# A minibinder on fructose-bisphosphatase

The binder covers a largely nonpolar surface of an ecdysozoan fructose-bisphosphatase, formed by helices and their neighboring loops.

Target sequence: MLDPSIGEFLLTDRDIKIPKRGKIYSINEGYEYSWDEAIREYVKSKKDPSQGKPYGARYVGSMVADVHRTLKYGGIFMYPATKDAPKGKLRLLYECIPMAYIMEQAGGLASTGSGRILDIVPENIHERSPIFLGSKEDVEDVLSIIKKHKK

Starting binder, 94 residues in four helices: YSSLGRDLFIFVSLLLLLVGSPDFERIIRRYIRLLRRIEDPEDRELARLMISLLESLLELSRIRRRKDPDDRERFRRILRRMFRRVEDWMWERD

Backbone model:
């Protein structure tokens, strides 16, 4: 159920610009064994202290809350394809596309892993998509790893 | 509650984050065009509800641009009506 005060909160935060790089990665790690190798590699790289200062992990599981945190502090939110959901879980039309507009308005990126979310024309209301969104540099990093794993 | 009802709350909530954007009306009108092309009878009622919510969001955007203090209560009434329609949809489908 939505918080009745959300309208006042949105009015106060409408000018938020996302940092070019954050310090938070966000993904449901409960599906780790269902990810492809690129996603496992990316997440490992954010935990491994030999790769730089480790990122914080945050995953609330509330779409609005996770998007709002990403807007304020930067970083990356991910809902990738898995073995059991090869097209992803989130709905393209009413979840991914609105999140993509929010990120791009704030100066961030939103990708399927292979293309820009906002370049997709949905074919039906219930269509699903993977999504990687957030700070430009954080999204580019995961896309680079995804590209390396394509054969 | 159906998972679709929850998804509609999420949809409206995410679009509310965009109400102040310069591109907002273009975004909403694109959504309306996409939804008007839905021919599947099982989805047409949902598409009409979504279009109605999007039209209410356009009205909210116009009120916000005026920044008239007298419109604050009208803004709240429109917002409450939108969420009541989503809730009614959820109860009718349960």
């Amino acid at each position: 159920m939505l918080d009745p005060s959300i309208g006042e909160f949105l009015l106060t935060d409408r000018d938020i610009k996302i940092p070019k790089r954050g310090k938070i990665y966000s993904i449901n790690e409960g599906y780790e064994y269902s990810w492809d190798e690129a996603i496992r590699e990316y997440v490992k790289s954010k935990k491994d202290p030999s790769q730089g200062k480790p990122y914080g992990a945050r995953y609330v599981g509330s779409m609005v809350a996770d998007v709002h945190r990403t807007l304020k502090y930067g970083g990356i939110f991910m809902y990738p394809a898995t073995k059991d959901a090869p097209k992803g879980k989130l709905r393209l039309l009413y979840e991914c596309i609105p999140m993509a507009y929010i990120m791009e308005q704030a100066g961030g990126l939103a990708s399927t892993g292979s293309g820009r979310i906002l370049d997709i024309v949905p074919e039906n209301i219930h269509e699903r998509s993977p999504i990687f969104l957030g700070s430009k540099e954080d999204v580019e990093d995961v896309l680079s790893i995804i590209k390396k794993h394509k054969k | 509650y159906s998972s679709l009802g929850r998804d509609l709350f999420i949809f409206v909530s995410l679009l509310l984050l965009l109400v102040g954007s310069p591109d907002f009306e273009r975004i909403i009108r694109r959504y309306i065009r996409l939804l008007r092309r839905i021919e599947d009878p099982e989805d047409r009622e949902l598409a009409r509800l979504m279009i109605s919510l999007l039209e209410s969001l356009l009205e909210l955007s116009r009120i916000r641009r005026r920044k008239d203090p007298d419109d604050r209560e009208r803004f709240r009434r429109i917002l409450r009506r939108m969420f009541r329609r989503v809730e009614d949809w959820m109860w009718e489908r349960d």

The target's helices contribute L10, M63, V64, P98, Y101, I102 and Q105, among others. Its loops add L93, Y94, I125 and H126, along with the charged R91 and E95. All structures and effects here come from computation, and none is measured by experiment.

Each mutant is built on the running best, initially the starting binder, and compared with it. Substitutions are always in the binder.

## Y to V at position 31

Y to V at position 31 is predicted to be far worse for binding. The binder's Y31, on helix 2, lies against target L93, I97 and P98 and hydrogen-bonds to the L93 backbone. With valine, the complex cannot be placed reliably, so there are no new contacts to read. Valine has neither the ring's reach nor its hydroxyl, and either loss could be responsible. Tyrosine stays.

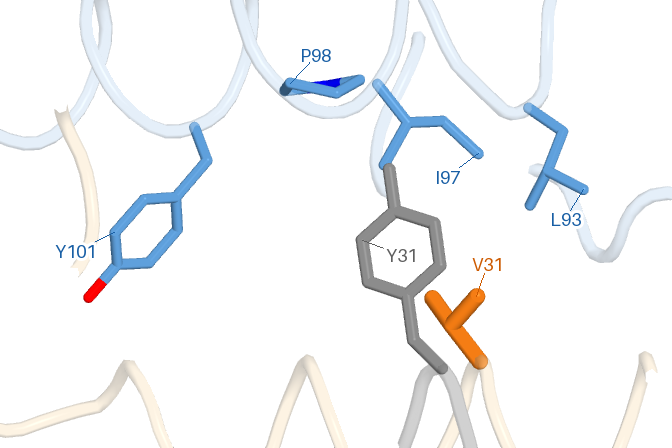
Y to V at position 31 near target L93, I97, P98 and Y101, with the old side chain gray, the new one orange and target residues blue. These views use one predicted model apiece and draw its polar contacts as dashes; a bond that most other predictions lack is treated as absent in the text.

## I to D at position 10

Here the modeled change is I to D at position 10, and it appears to enhance binding. Both side chains touch target M63 from helix 1. Elsewhere, binder L4 gains contact with target Y94, and binder L18 with target Q105. Aspartate is an unlikely partner for methionine, so the local contact does not explain the gain, though helix 1 may sit slightly differently. This mutant becomes the running best.

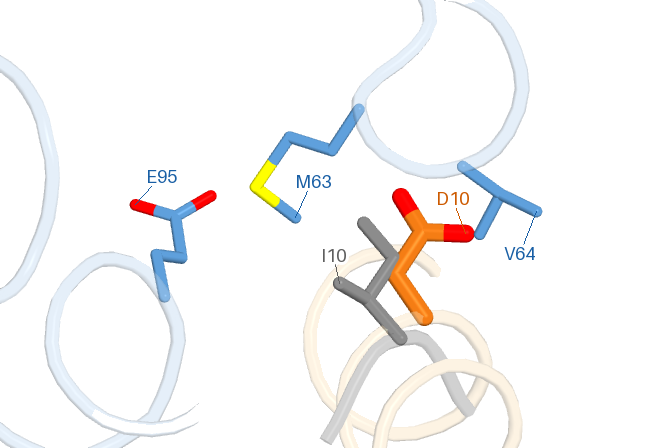
I to D at position 10, with target M63, V64 and E95.

## D to R at position 7, S to T at position 13

Following D to R at position 7 and S to T at position 13, predicted binding is enhanced. On helix 1, binder D7 touches target Y94 but puts a negative charge near target E95. Arginine keeps the Y94 contact and forms a salt bridge with E95, although it also lies against the like-charged target R91. Threonine's extra methyl group turns a glancing contact with target V64 into a firmer one.

Both changes make chemical sense, but neither is tested alone. The pair is carried forward.

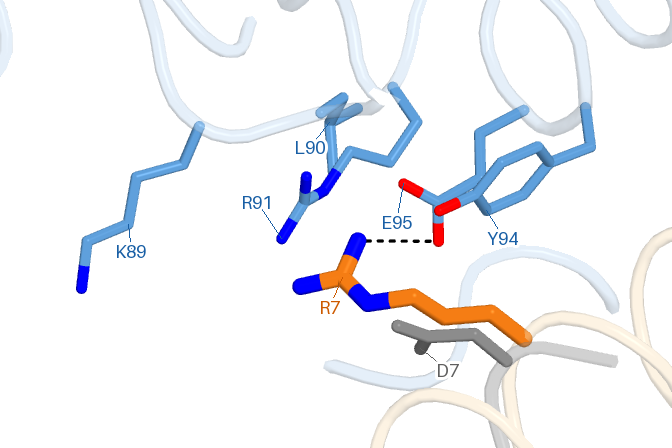
D to R at position 7, with target K89, L90, R91, Y94 and E95.

## I to F at position 27

Our calculations indicate that I to F at position 27 disfavors complex formation. Binder I27, on helix 2, rests on target Y101. Phenylalanine also reaches target I97, and helix 2 gains other contacts. Helix 1, however, loses ground: binder R7, L14 and L17 part from target R91, M99 and I102, respectively. The ring may improve its own surroundings at the expense of the neighboring helix. The running best keeps isoleucine.

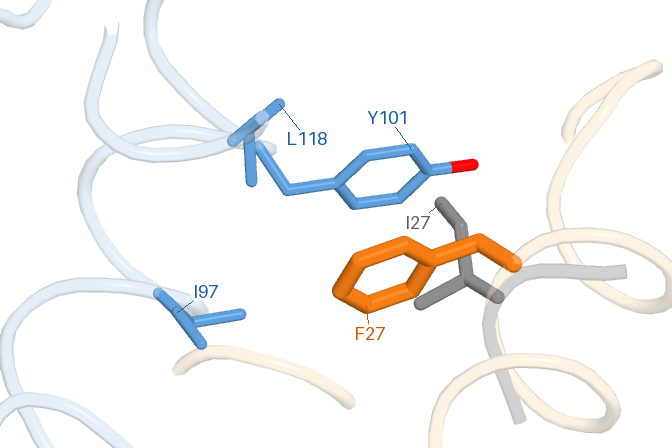
I to F at position 27, with target I97, Y101 and L118.

## D to N at position 23, I to F at position 27

D to N at position 23 with I to F at position 27 is expected to weaken the complex. Binder D23 has no lasting target contact, while N23 makes a backbone hydrogen bond to target Y101. F27 again touches target I97 and Y101, and binder L14 and L17 again lose target M99 and I102. The hydrogen bond from binder S21 to target Q105 also disappears. Asparagine does not appear to rescue the ring, and neither is kept.

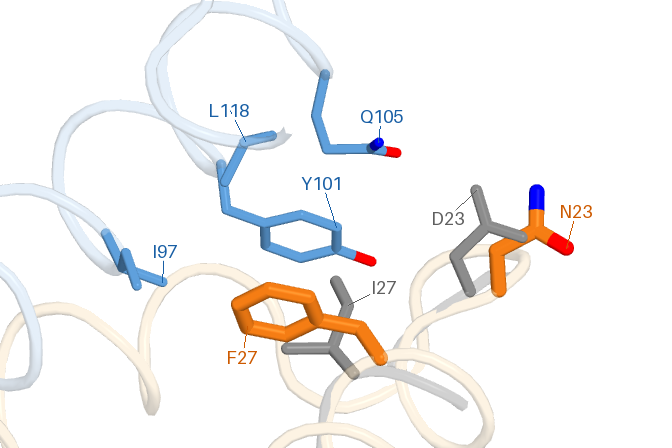
I to F at position 27 and D to N at position 23, with target I97, Y101, Q105 and L118.

## R to L at position 64

For R to L at position 64, the predicted call is no real difference. On helix 3, binder R64 hydrogen-bonds to the backbone of target L10 but lies against the positive target R14. Leucine only grazes R14. Losing a hydrogen bond and relieving a repulsion may roughly cancel. The running best is unchanged.

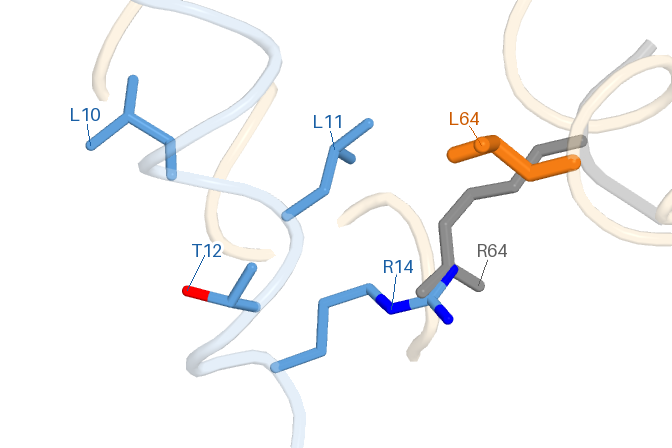
R to L at position 64, with target L10, L11, T12 and R14.

## L to M at position 17, V to I at position 19

The model now takes L to M at position 17 with V to I at position 19, and binding appears to improve. On helix 1, methionine keeps leucine's contact with target I102, and isoleucine, like valine, just brushes target L10. Binder L34 loses target P122. These contacts do not explain the improvement, and neither substitution can take sole credit. A subtler nonpolar fit is possible. Both join the running best.

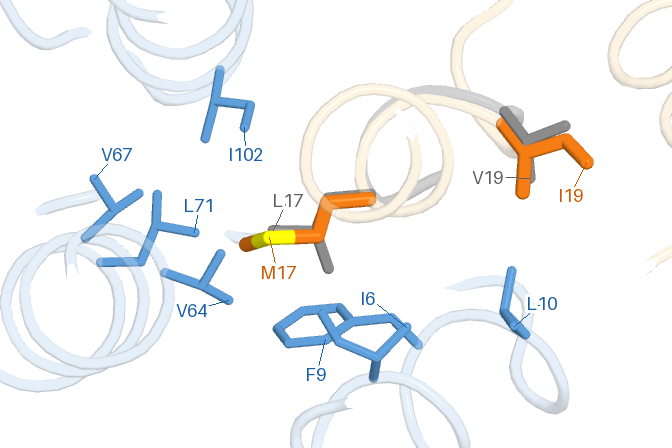
L to M at position 17 and V to I at position 19, with target I6, F9, L10, V64, V67, L71 and I102.

## I to E at position 19

After I to E at position 19, computed binding is reduced. The faint contact with target L10 gives way to equally faint ones with target L11 and R14, with no salt bridge. Binder F9 and R80 gain contacts with target L2 and P4, respectively. The contacts offer no clear cause, though a charge may suit this spot less well than a nonpolar group. Isoleucine stays.

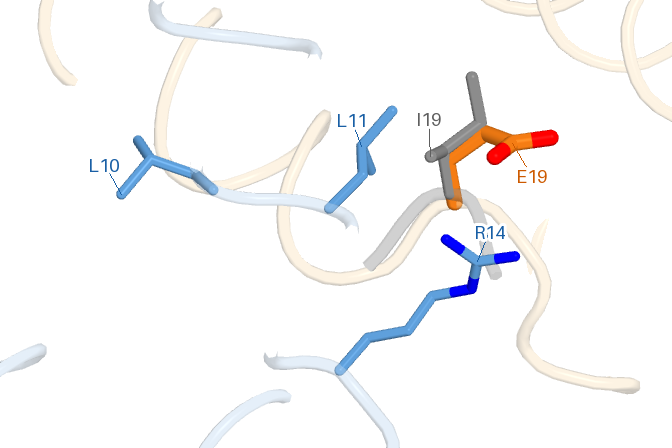
I to E at position 19, with target L10, L11 and R14.

## F to M at position 11, I to F at position 27

The calculations indicate that F to M at position 11 with I to F at position 27 strongly disfavors the complex. Methionine still meets target Y94 and P98 from helix 1, but without phenylalanine's flat face. F27 adds target I97. Despite some gains elsewhere, binder L14 loses target I102, and hydrogen bonds break between binder R30 and target Y101 and between binder D43 and target H126. Since F27 is unfavorable alone, methionine's share is unclear. Both are dropped.

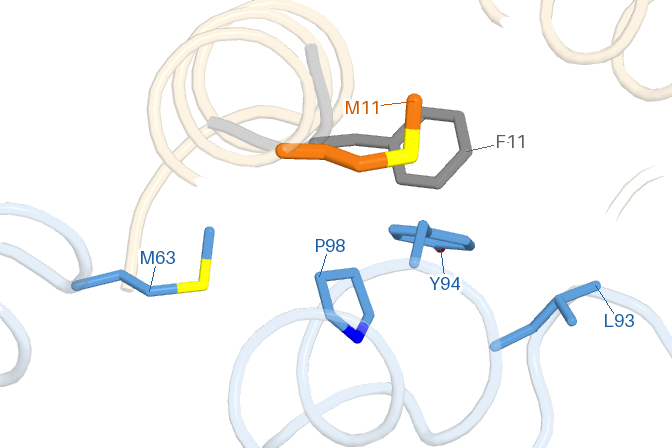
F to M at position 11, with target M63, L93, Y94 and P98.

## F to A at position 75

F to A at position 75 is expected to leave the complex about the same. Binder F75, on helix 4, touches target L10, and alanine gives up that contact. It seems dispensable, perhaps because binder L16 also covers that leucine. The running best retains F75.

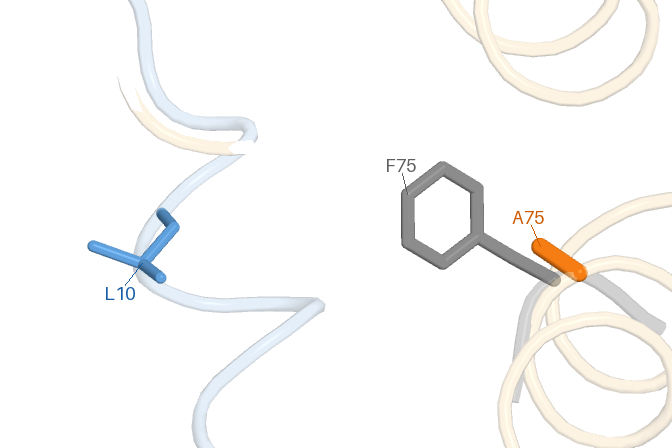
F to A at position 75, with target L10.

## I to F at position 27, L to F at position 57

For I to F at position 27 with L to F at position 57, the prediction is much weaker binding. Position 57, on helix 3, makes no consistent target contact with either side chain. F27 again adds target I97, while binder S21 and R30 lose their hydrogen bonds to target Q105 and Y101. The ring at 27 is the likelier cause, though an indirect effect of F57 is possible. Neither is kept.

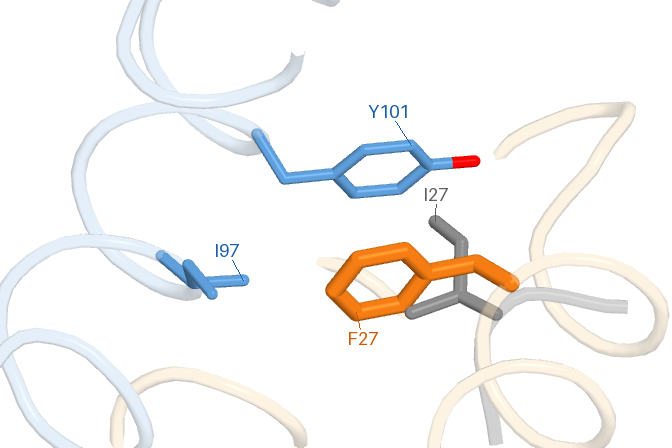
I to F at position 27, with target I97 and Y101.

## G to Q at position 20, I to V at position 38

This model combines G to Q at position 20 with I to V at position 38, and binding appears essentially unaffected. Both sit in binder loops. Where glycine has no stable contact, glutamine hydrogen-bonds to the backbone of target T12 and touches target R14. The shorter valine loses isoleucine's contact with target I125. The effects may cancel, or both may be small. The running best stands.

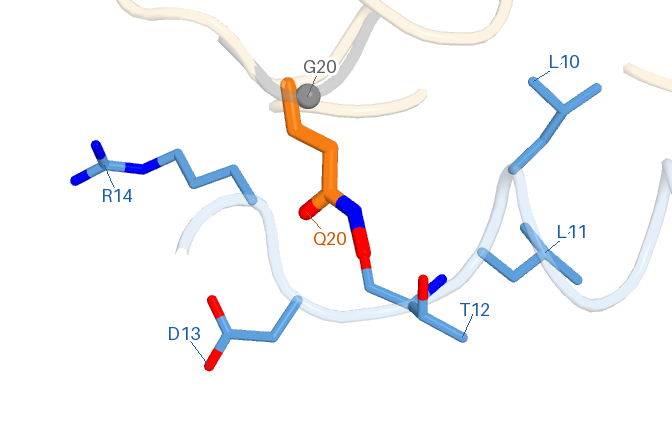
G to Q at position 20, with target L10, L11, T12, D13 and R14.

## I to F at position 27, F to A at position 75

Following I to F at position 27 and F to A at position 75, predicted binding falls sharply. F27 adds target I97, and A75 gives up target L10. Binder L14 loses target M99, and the hydrogen bonds from binder S21 and R30 disappear. Alanine alone is neutral on this same running best, which points to F27, though the two may interact. Both are discarded.

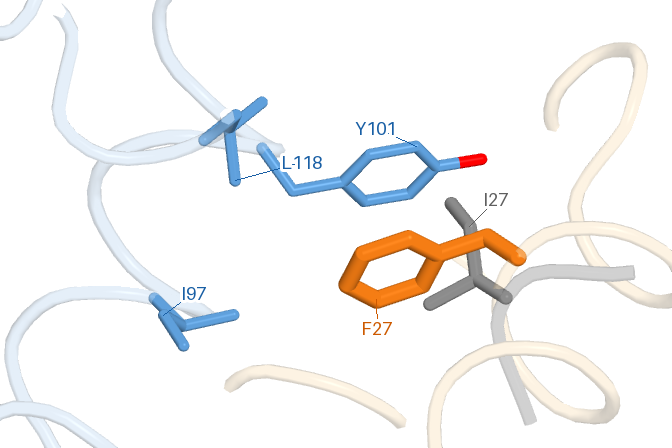
I to F at position 27, with target I97, Y101 and L118.

## S to R at position 2, L to I at position 58

Our calculations find S to R at position 2 with L to I at position 58 roughly neutral toward complex formation. Near the binder's N terminus, arginine forms a salt bridge with target E95 that serine cannot. Position 58, on helix 3, has no persistent target contact either way. The bridge may add little because binder R7 already pairs with E95. Neither substitution is carried forward.

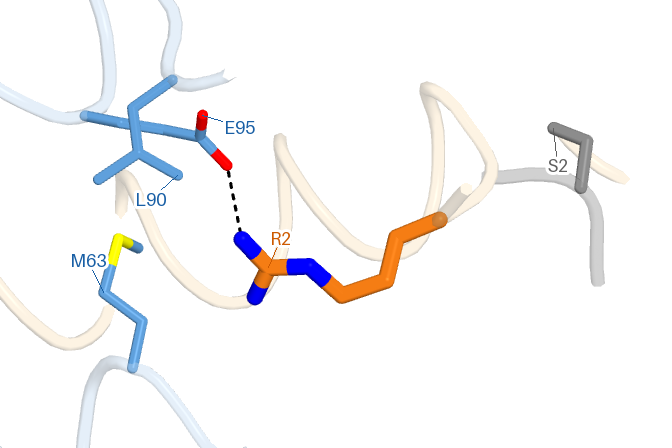
S to R at position 2, with the old binder overlaid on the new pose, near target M63, L90 and E95.

## F to Q at position 11, I to Y at position 27

F to Q at position 11 with I to Y at position 27 is expected to weaken the complex greatly. Glutamine still touches target Y94 and P98, but puts a polar amide on a nonpolar patch. Tyrosine keeps target Y101 while adding bulk. The binder shifts: its R7 loses target R91 and Y94, and its D10 loses target M63, while its R64 and L79 engage target L10. Either substitution could drive this, and neither is kept.

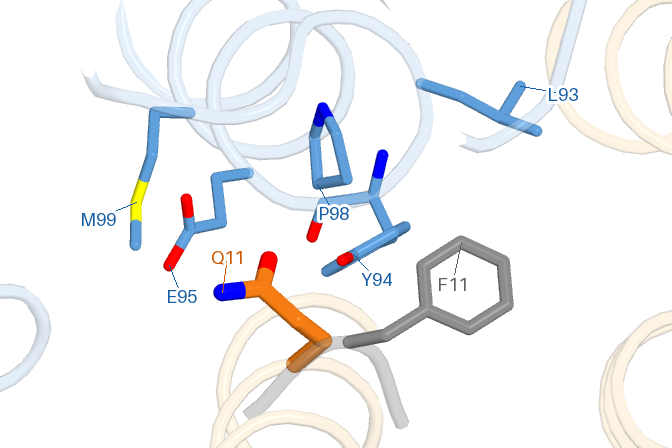
F to Q at position 11, with target L93, Y94, E95, P98 and M99.

## The final design

The best design overall carries R7, D10, T13, M17 and I19, all on helix 1. It is predicted to bind far better than the starting binder, with a confidently modeled interface.

Final sequence: YSSLGRRLFDFVTLLLMLIGSPDFERIIRRYIRLLRRIEDPEDRELARLMISLLESLLELSRIRRRKDPDDRERFRRILRRMFRRVEDWMWERD

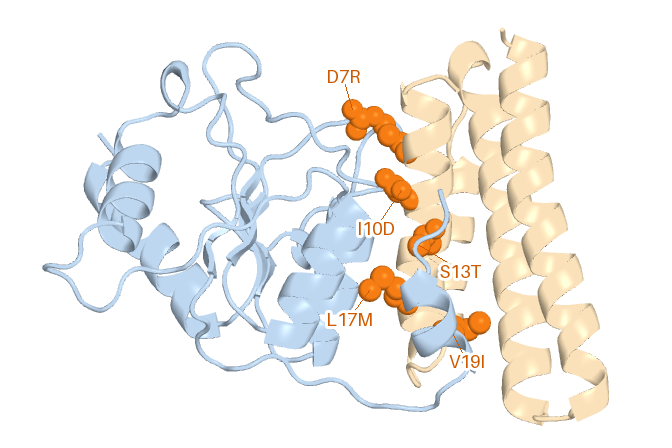
The final complex, with the target pale blue, the binder pale orange and side chains that differ from the start as orange spheres.

## What this target wants

The predictions favor a nonpolar face on helix 1, with binder F11, L14, M17 and L18 covering target Y94, P98, Y101 and I102. They favor arginine at 7 opposite target E95 and threonine at 13 against target V64, though only as a tested pair. Aspartate at 10 is preferred to isoleucine for unclear reasons.

On helix 2, they favor tyrosine at 31, which combines a broad ring with a hydrogen bond to the target backbone, and a compact isoleucine at 27. Binder S21, R30 and D43 supply hydrogen bonds to target Q105, Y101 and H126, and mutants that lose any of these fare worse.

The predictions argue against valine at 31, glutamate at 19 and an aromatic ring at 27. Replacing F11 is also suspect, although it is never tested alone. Changes at 64 and 75 make little difference by themselves, and an extra contact is no guarantee of better predicted binding.